The target is a DUF4242 domain-containing protein from an unclassified Mesorhizobium, possibly a single domain of it.

Target sequence: MQKYIIERAIPKVGTFEREQLREASRVSNTVLAELGPEIQWVESFVAEDKTFCVYLAKDEEIIQRHAKMSGFPATKITQVKRLFDPTTAHAGA

Starting nanobody, numbered sequentially along the chain: QVKLEESGGGLVQAGGSLRLSCAASGRTFSDLNMGWFRQTPGKERELVAAITSDDGEAHYADSVKGRFTISRDNAKSTVYLQMNSLKPEDTAVYYCAAGEYGFFYDYWGPGTQVTVSS

Co-folded model of the target and the binder:
Amino acid sequence: MQKYIIERAIPKVGTFEREQLREASRVSNTVLAELGPEIQWVESFVAEDKTFCVYLAKDEEIIQRHAKMSGFPATKITQVKRLFDPTTAHAGA
Amino acid sequence: QVKLEESGGGLVQAGGSLRLSCAASGRTFSDLNMGWFRQTPGKERELVAAITSDDGEAHYADSVKGRFTISRDNAKSTVYLQMNSLKPEDTAVYYCAAGEYGFFYDYWGPGTQVTVSS
Repeated sequence: MQKYIIERAIPKVGTFEREQLREASRVSNTVLAELGPEIQWVESFVAEDKTFCVYLAKDEEIIQRHAKMSGFPATKITQVKRLFDPTTAHAGA
Repeated sequence: QVKLEESGGGLVQAGGSLRLSCAASGRTFSDLNMGWFRQTPGKERELVAAITSDDGEAHYADSVKGRFTISRDNAKSTVYLQMNSLKPEDTAVYYCAAGEYGFFYDYWGPGTQVTVSS
């Protein structure tokens, strides 16, 4: 499975209440279960007018299928090639 | 602006059927994602069924799969919930919901009561 960051343009999503996020999560989990093990939602970061959603997925095609099944916009899909953070400075990291 | 109004609720015996309707007024119904939710007193509102915009992909809570069917008629600006094999635990206020972006629902109807007697 490969890691992807999906940008979703959703005007004013940063102002959405906790209950709206909870409901969207519940419905999204139902849809993801229908797609099976080749896609896994990791987490989403909510900015003012967009989200950055982190997924593990077989390929971009299943991410596009999820977007169509859910009605969520998939404004930009970026494959993550590698991660680095402050610990990368150490040997063996 | 979108305004939603549910109808078709009422009292029914266990094992019976009801069909809920939700009429939407406003513009661009085919662009809206629609959902049915239900709530009992003292509990959080829960998903029953969702259908996406346009051609409509349907999704169901596990508790209603095989018994309930969501559908939409874009020409009539209406979403339906066909409820079969009703159980007493299906008793709740049922709410119609609509939104432009996935499962974020911005518009809600006032609700319709469904009561299933044993």

All structures and binding effects described here were inferred by computation rather than observed.

## Round 1: G102Y

G102Y was strongly disfavored by the calculation compared with the starting design, the first baseline. G102 sat in the nanobody's CDR3, where its backbone made a hydrogen bond with the backbone of target G71. With tyrosine there, the model could not place the nanobody reliably. Glycine lets two main chains approach closely, and a bulky ring probably obstructed that approach.

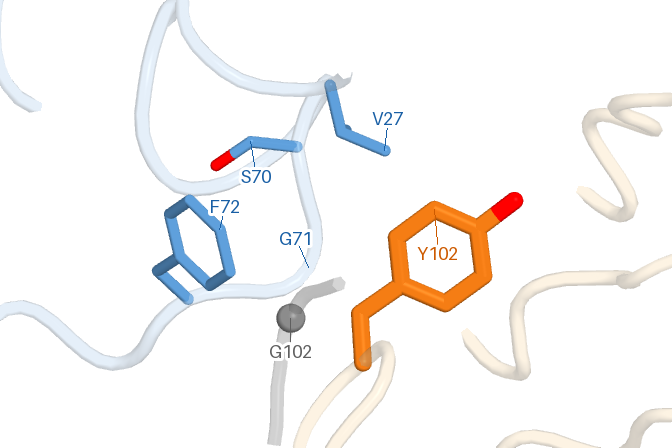
G102Y near target V27, S70, G71 and F72, with the old side chain in gray, the new one in orange and target residues in blue. The close-ups each come from a single predicted structure, whose polar contacts are dashed; the description keeps to bonds found in a majority of the models.

## Round 2: G102T

G102T was also predicted to bind much worse, and it gave no trustworthy binding geometry. Threonine is far smaller than tyrosine, but it branches right beside the main chain and restricts backbone angles. The hydrogen bond to target G71 may have needed glycine's conformational freedom as well as its small size.

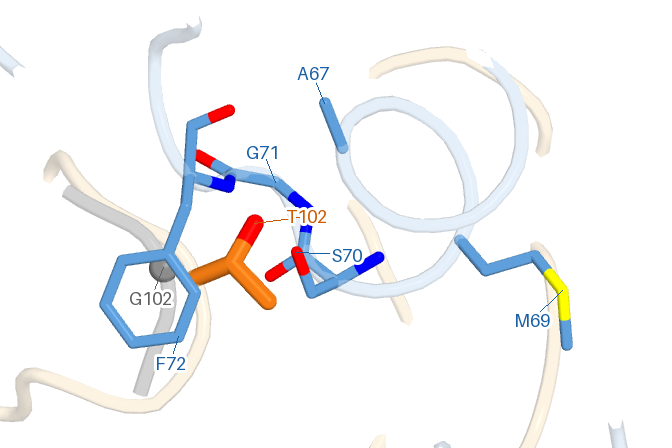
G102T laid onto the baseline pose, near target S70, G71 and F72.

## Round 3: G102N + F104V

With G102N + F104V, the nanobody was far less likely to bind, by the model, and its placement was uncertain. In the baseline, CDR3 residue F104 lay against a largely hydrophobic patch formed by target I10, V13, F16, Q20, L21, A24 and F72. Valine would cover much less of that surface. However, the glycine at 102 was replaced too, so the loss could not be assigned to either change.

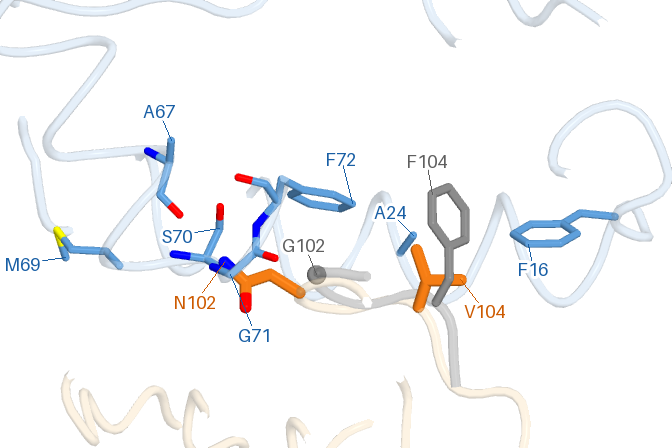
G102N + F104V laid onto the baseline pose, near target F16, A24, G71 and F72.

## Round 4: E57F

E57F outperformed the baseline in silico. The CDR2 glutamate had touched target M69 without forming a salt bridge. Phenylalanine kept that contact and also reached target K68, as did the nanobody's D55. An aromatic ring was plausibly a better partner than a carboxylate for methionine and the hydrocarbon stem of lysine. E57F was carried into the new baseline.

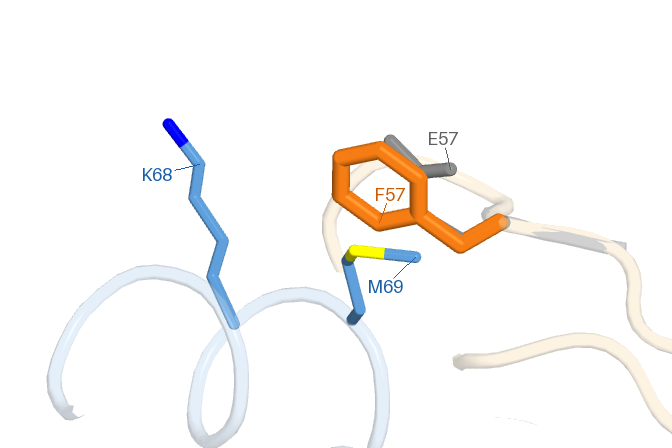
E57F beside target K68 and M69.

## Round 5: T52D

T52D was expected to reduce affinity sharply. T52, in CDR2, had rested against target S70, and with aspartate the model found no convincing arrangement of the complex. A likely reason was the cost of putting a negative charge in a close-fitting spot, where it would lose water without gaining a positive partner.

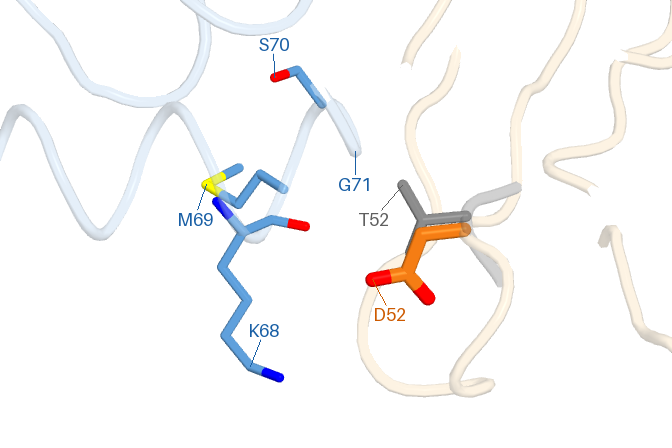
T52D near target K68, M69, S70 and G71.

## Round 6: F103I

The calculation strongly favored F103I. In CDR3, the phenylalanine had spanned target A24, V27, S28, V31, S70 and F72. Isoleucine occupied a more compact site against E23, A24 and V27 on the target helix.

The surrounding interface shifted too. The nanobody's CDR1 residue N33 gained a hydrogen bond to the backbone of target G71, and framework L47 met target E23, adding a backbone hydrogen bond. Meanwhile, framework F37 lost touch with E23, and the salt bridges from nanobody E44 to target R26 and nanobody R45 to target E23 disappeared. The smaller hydrophobic side chain may have let the nanobody settle into a better fit, worth more than those salt bridges. F103I joined E57F in the baseline.

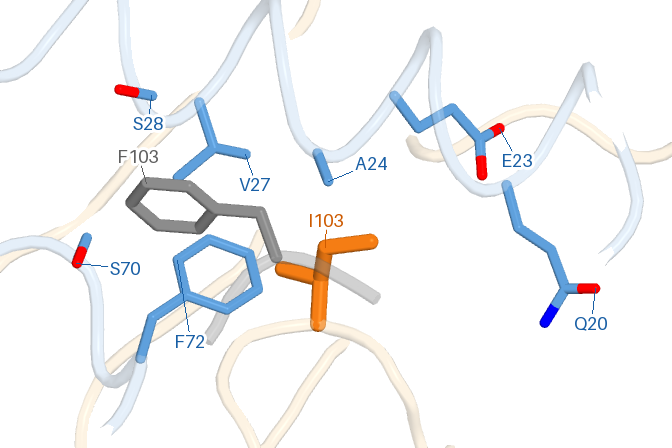
F103I among target E23, A24, V27, S28, S70 and F72.

## Round 7: Y101N

Y101N underperformed the baseline by a wide margin in silico. The CDR3 tyrosine had lain across target loop residues I10, P11 and P73, whereas asparagine reached only I10. Aromatic rings stack well against prolines, and a short polar amide probably could not replace that broad surface.

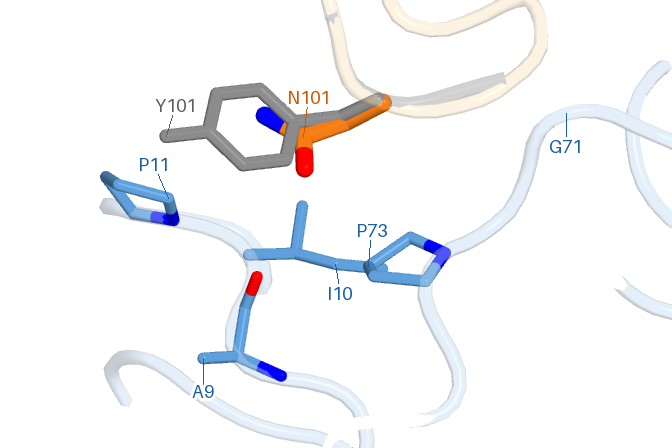
Y101N near target I10, P11 and P73.

## Round 8: Y101T

Y101T was likewise predicted to bind far worse. Threonine retained target I10 and P73 but missed P11. Elsewhere, the nanobody's D54 came into contact with target K68, while the hydrogen bonds from N33 to target G71 and from L47 to target E23 were lost. This suggested that the tyrosine both covered its own patch and helped position the rest of the nanobody.

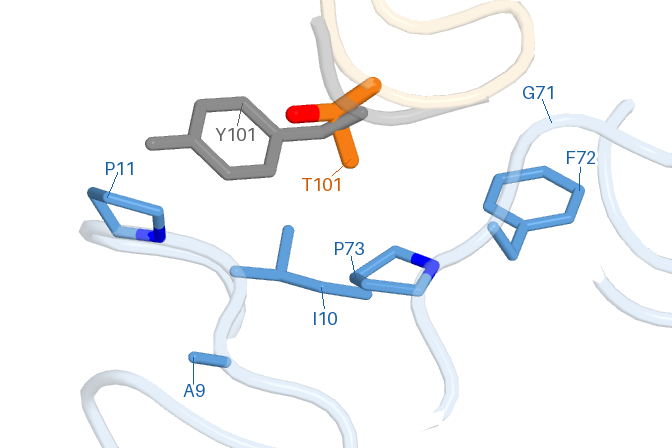
Y101T near target I10, P11, G71 and P73.

## Round 9: H59I

H59I left the nanobody much less likely to bind, by the model. In this baseline, the CDR2 histidine touched only target V27, and isoleucine extended that to T30 and V31. The nanobody also gained salt bridges from R45 to target E23 and from K65 to target E34.

However, its L47 moved from target E23 to V27, giving up the backbone hydrogen bond, and its N33 no longer bonded to target G71. The extra hydrophobic contact seemed to draw the nanobody away from the arrangement reached with F103I, and the added salt bridges did not compensate.

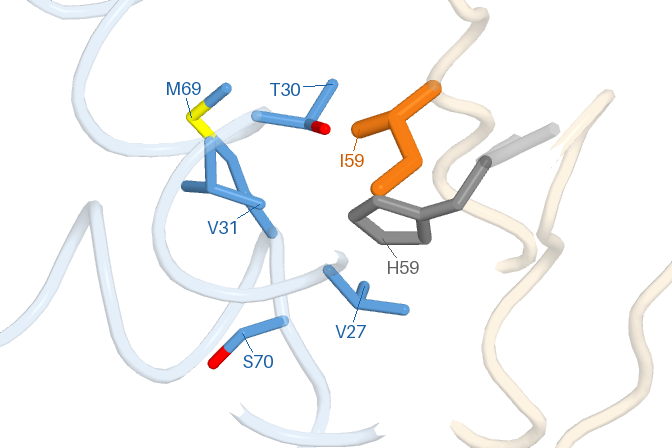
H59I beside target V27, T30 and V31.

## Round 10: F57W

F57W made essentially no difference to predicted binding. By now, the nanobody's F57 lay against target V31, E34 and M69. Tryptophan kept V31 and M69 and exchanged E34 for T30. Either ring appeared able to cover this patch, with no evident benefit from the larger one, so F57 stayed.

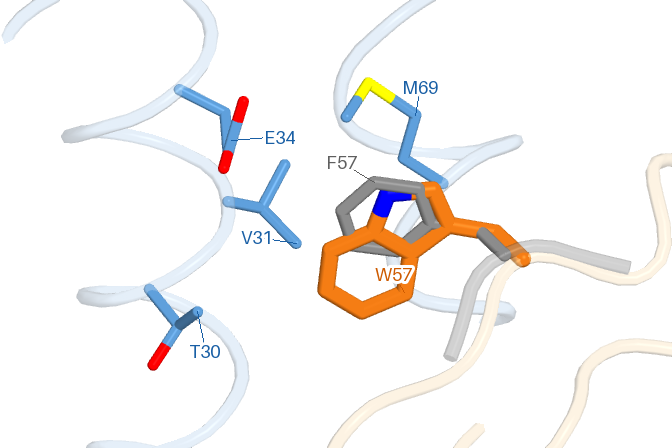
F57W near target T30, V31, E34 and M69.

## Round 11: G102F

G102F was heavily disfavored by the calculation. The phenylalanine did find a place against target V27, S70, G71 and F72, but the backbone hydrogen bond from position 102 to G71 was gone. The nanobody's N33 also lost its bond to G71, and I103 came away from target E23 and V27. The ring apparently made room for itself at the expense of more useful interactions.

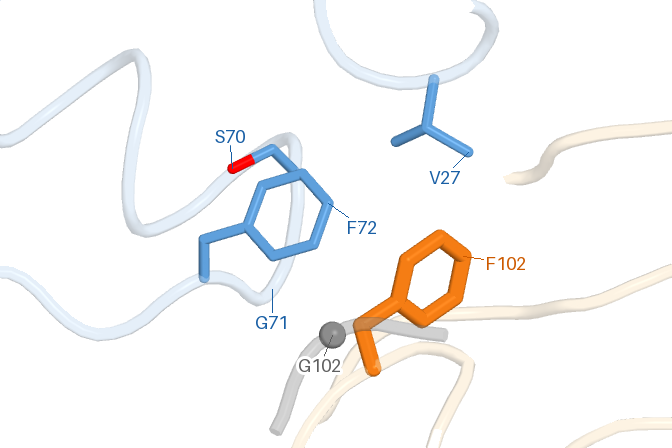
G102F among target V27, S70, G71 and F72.

## Round 12: F57D + Y101E

F57D + Y101E was expected to reduce affinity greatly, and no dependable complex emerged. The nanobody's F57 had covered target V31, E34 and M69, and its Y101 had covered I10, P11 and P73. Both changes put a carboxylate against mostly nonpolar surface, and D57 might also have been repelled by target E34. Their separate costs could not be determined.

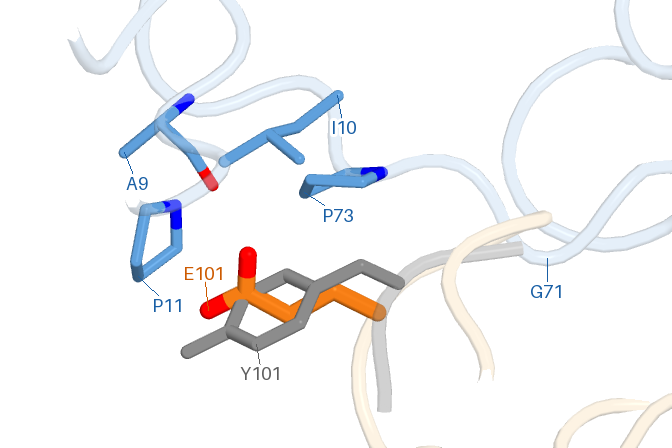
Y101E, from F57D + Y101E, laid onto the baseline pose near target I10, P11 and P73.

## Round 13: D54E + E100D

D54E + E100D was predicted to bind better than the baseline. In CDR2, D54 had only grazed target K68, and the longer glutamate made fuller contact, although no salt bridge was seen. In CDR3, position 100 remained at the fringe of target G71 with either residue. The nanobody's D55 also gained contact with target M69, and I103 with target F72.

The extra reach toward K68 was a plausible contributor, but neither change was tested alone. Both entered the baseline alongside E57F and F103I.

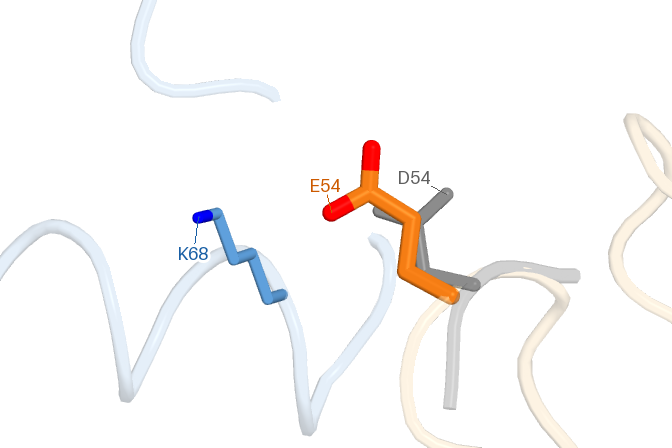
D54E, from D54E + E100D, beside target K68.

## Round 14: G102E

In silico, G102E fell far short of the new baseline, and the model could not settle on a binding mode. Glutamate brought both bulk and charge to the point where CDR3 hydrogen-bonded to the backbone of target G71. Since aromatic and polar replacements had also fared badly, the simplest inference was that this position had little room for any side chain.

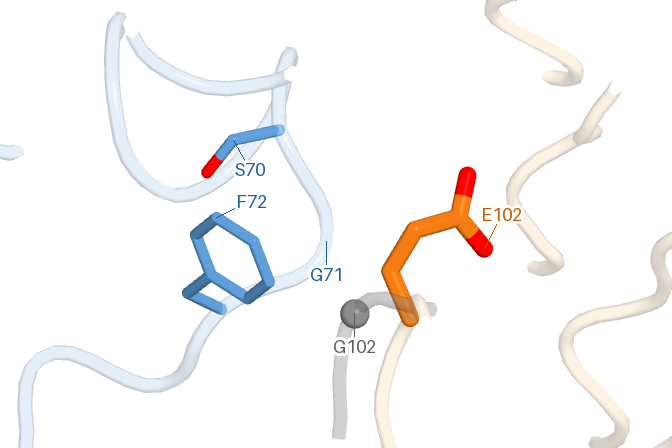
G102E near target S70, G71 and F72.

## Round 15: H59N

The calculation rated H59N about level with the baseline. Here the nanobody's H59 touched target R26 and V27 and made a hydrogen bond to T30. Asparagine gave up R26 but lay against V27 and T30 and preserved the bond. Set beside the isoleucine result, this suggested that polar character mattered more at 59 than the ring itself. H59 was retained.

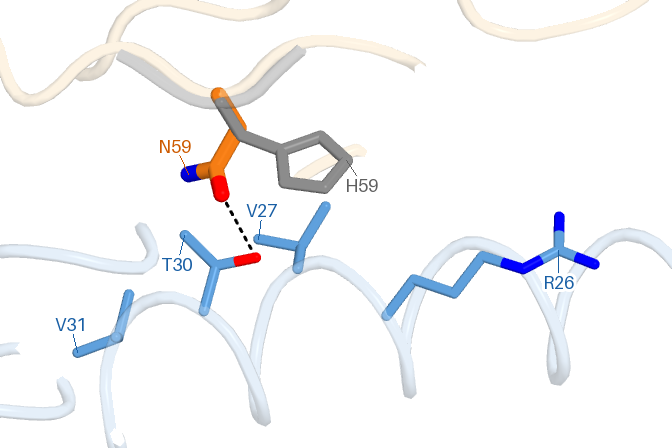
H59N near target R26, V27 and T30.

## Round 16: Y101P

Y101P was far less likely to bind, by the model, which produced no credible placement for it. Proline removed the aromatic face that had covered target I10, P11 and P73. It also constrained the CDR3 backbone immediately before G102, which may have disturbed that residue's hydrogen bond to target G71.

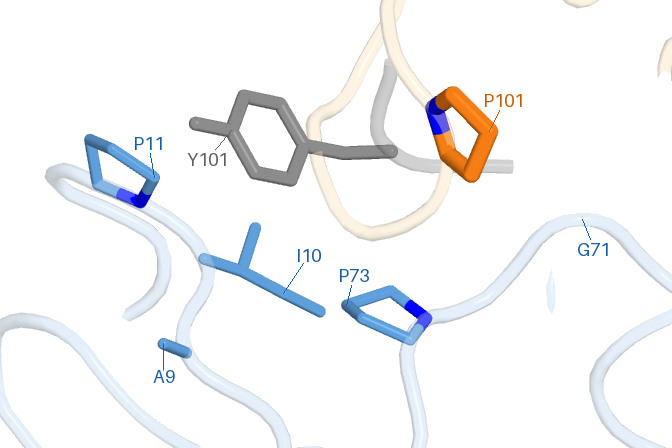
Y101P laid onto the baseline pose, near target I10, P11, G71 and P73.

## Round 17: Y101R

Y101R was predicted to bind much worse. Arginine only brushed target I10 and P11 and lost P73. The hydrogen bonds from the nanobody's L47 to target E23 and from H59 to target T30 also vanished. An unfavorable approach between nanobody E44 and target E19 was relieved, but that was not enough. A long, flexible, charged side chain seemed no better a substitute for the ring than the short ones.

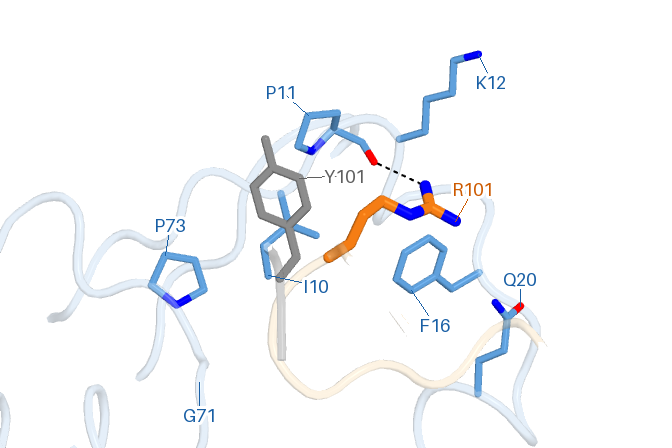
Y101R near target I10, P11 and P73.

## The final design and what the target wants

The best design was the round 13 baseline, carrying D54E + E57F + E100D + F103I. It was predicted to bind far better than the starting nanobody, with a confidently modelled interface.

Final sequence: QVKLEESGGGLVQAGGSLRLSCAASGRTFSDLNMGWFRQTPGKERELVAAITSEDGFAHYADSVKGRFTISRDNAKSTVYLQMNSLKPEDTAVYYCAAGDYGIFYDYWGPGTQVTVSS

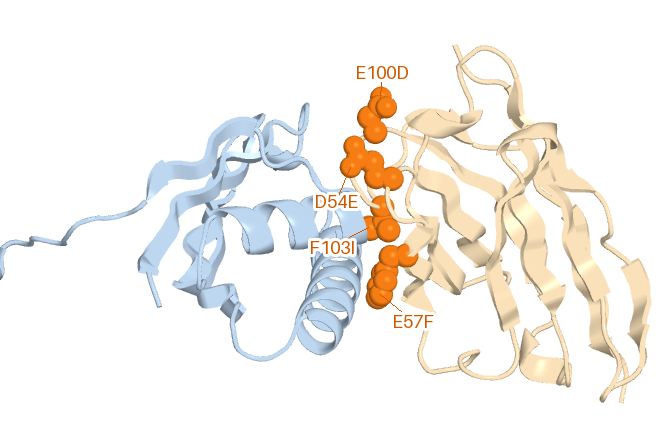
The final complex, with the target in pale blue, the nanobody in pale orange and the side chains that differ from the start as orange spheres.

The predictions favored an interface centered on CDR3 positions 101 to 104. Tyrosine at 101 covered target I10, P11 and P73, and glycine at 102 allowed backbone pairing with target G71. At 103, compact isoleucine was preferred to phenylalanine against target E23, A24, V27 and F72. F104 covered target I10, F16, Q20, A24 and F72, so a large hydrophobic residue looked appropriate there, though it was never changed alone.

In CDR2, the predictions favored an aromatic residue at 57 over target V31 and M69, and polar histidine or asparagine at 59 near target T30. Neutral threonine suited 52, beside target M69 and S70. Glutamate at 54 reached target K68, but was favored only in combination with D100.

The changes to avoid, by these predictions, were a side chain at 102, a nonaromatic residue at 101, aspartate at 52 and isoleucine at 59. Extra contacts or salt bridges did not reliably help. The favored arrangement kept the hydrogen bonds from nanobody N33 and G102 to target G71, and from nanobody L47 to target E23.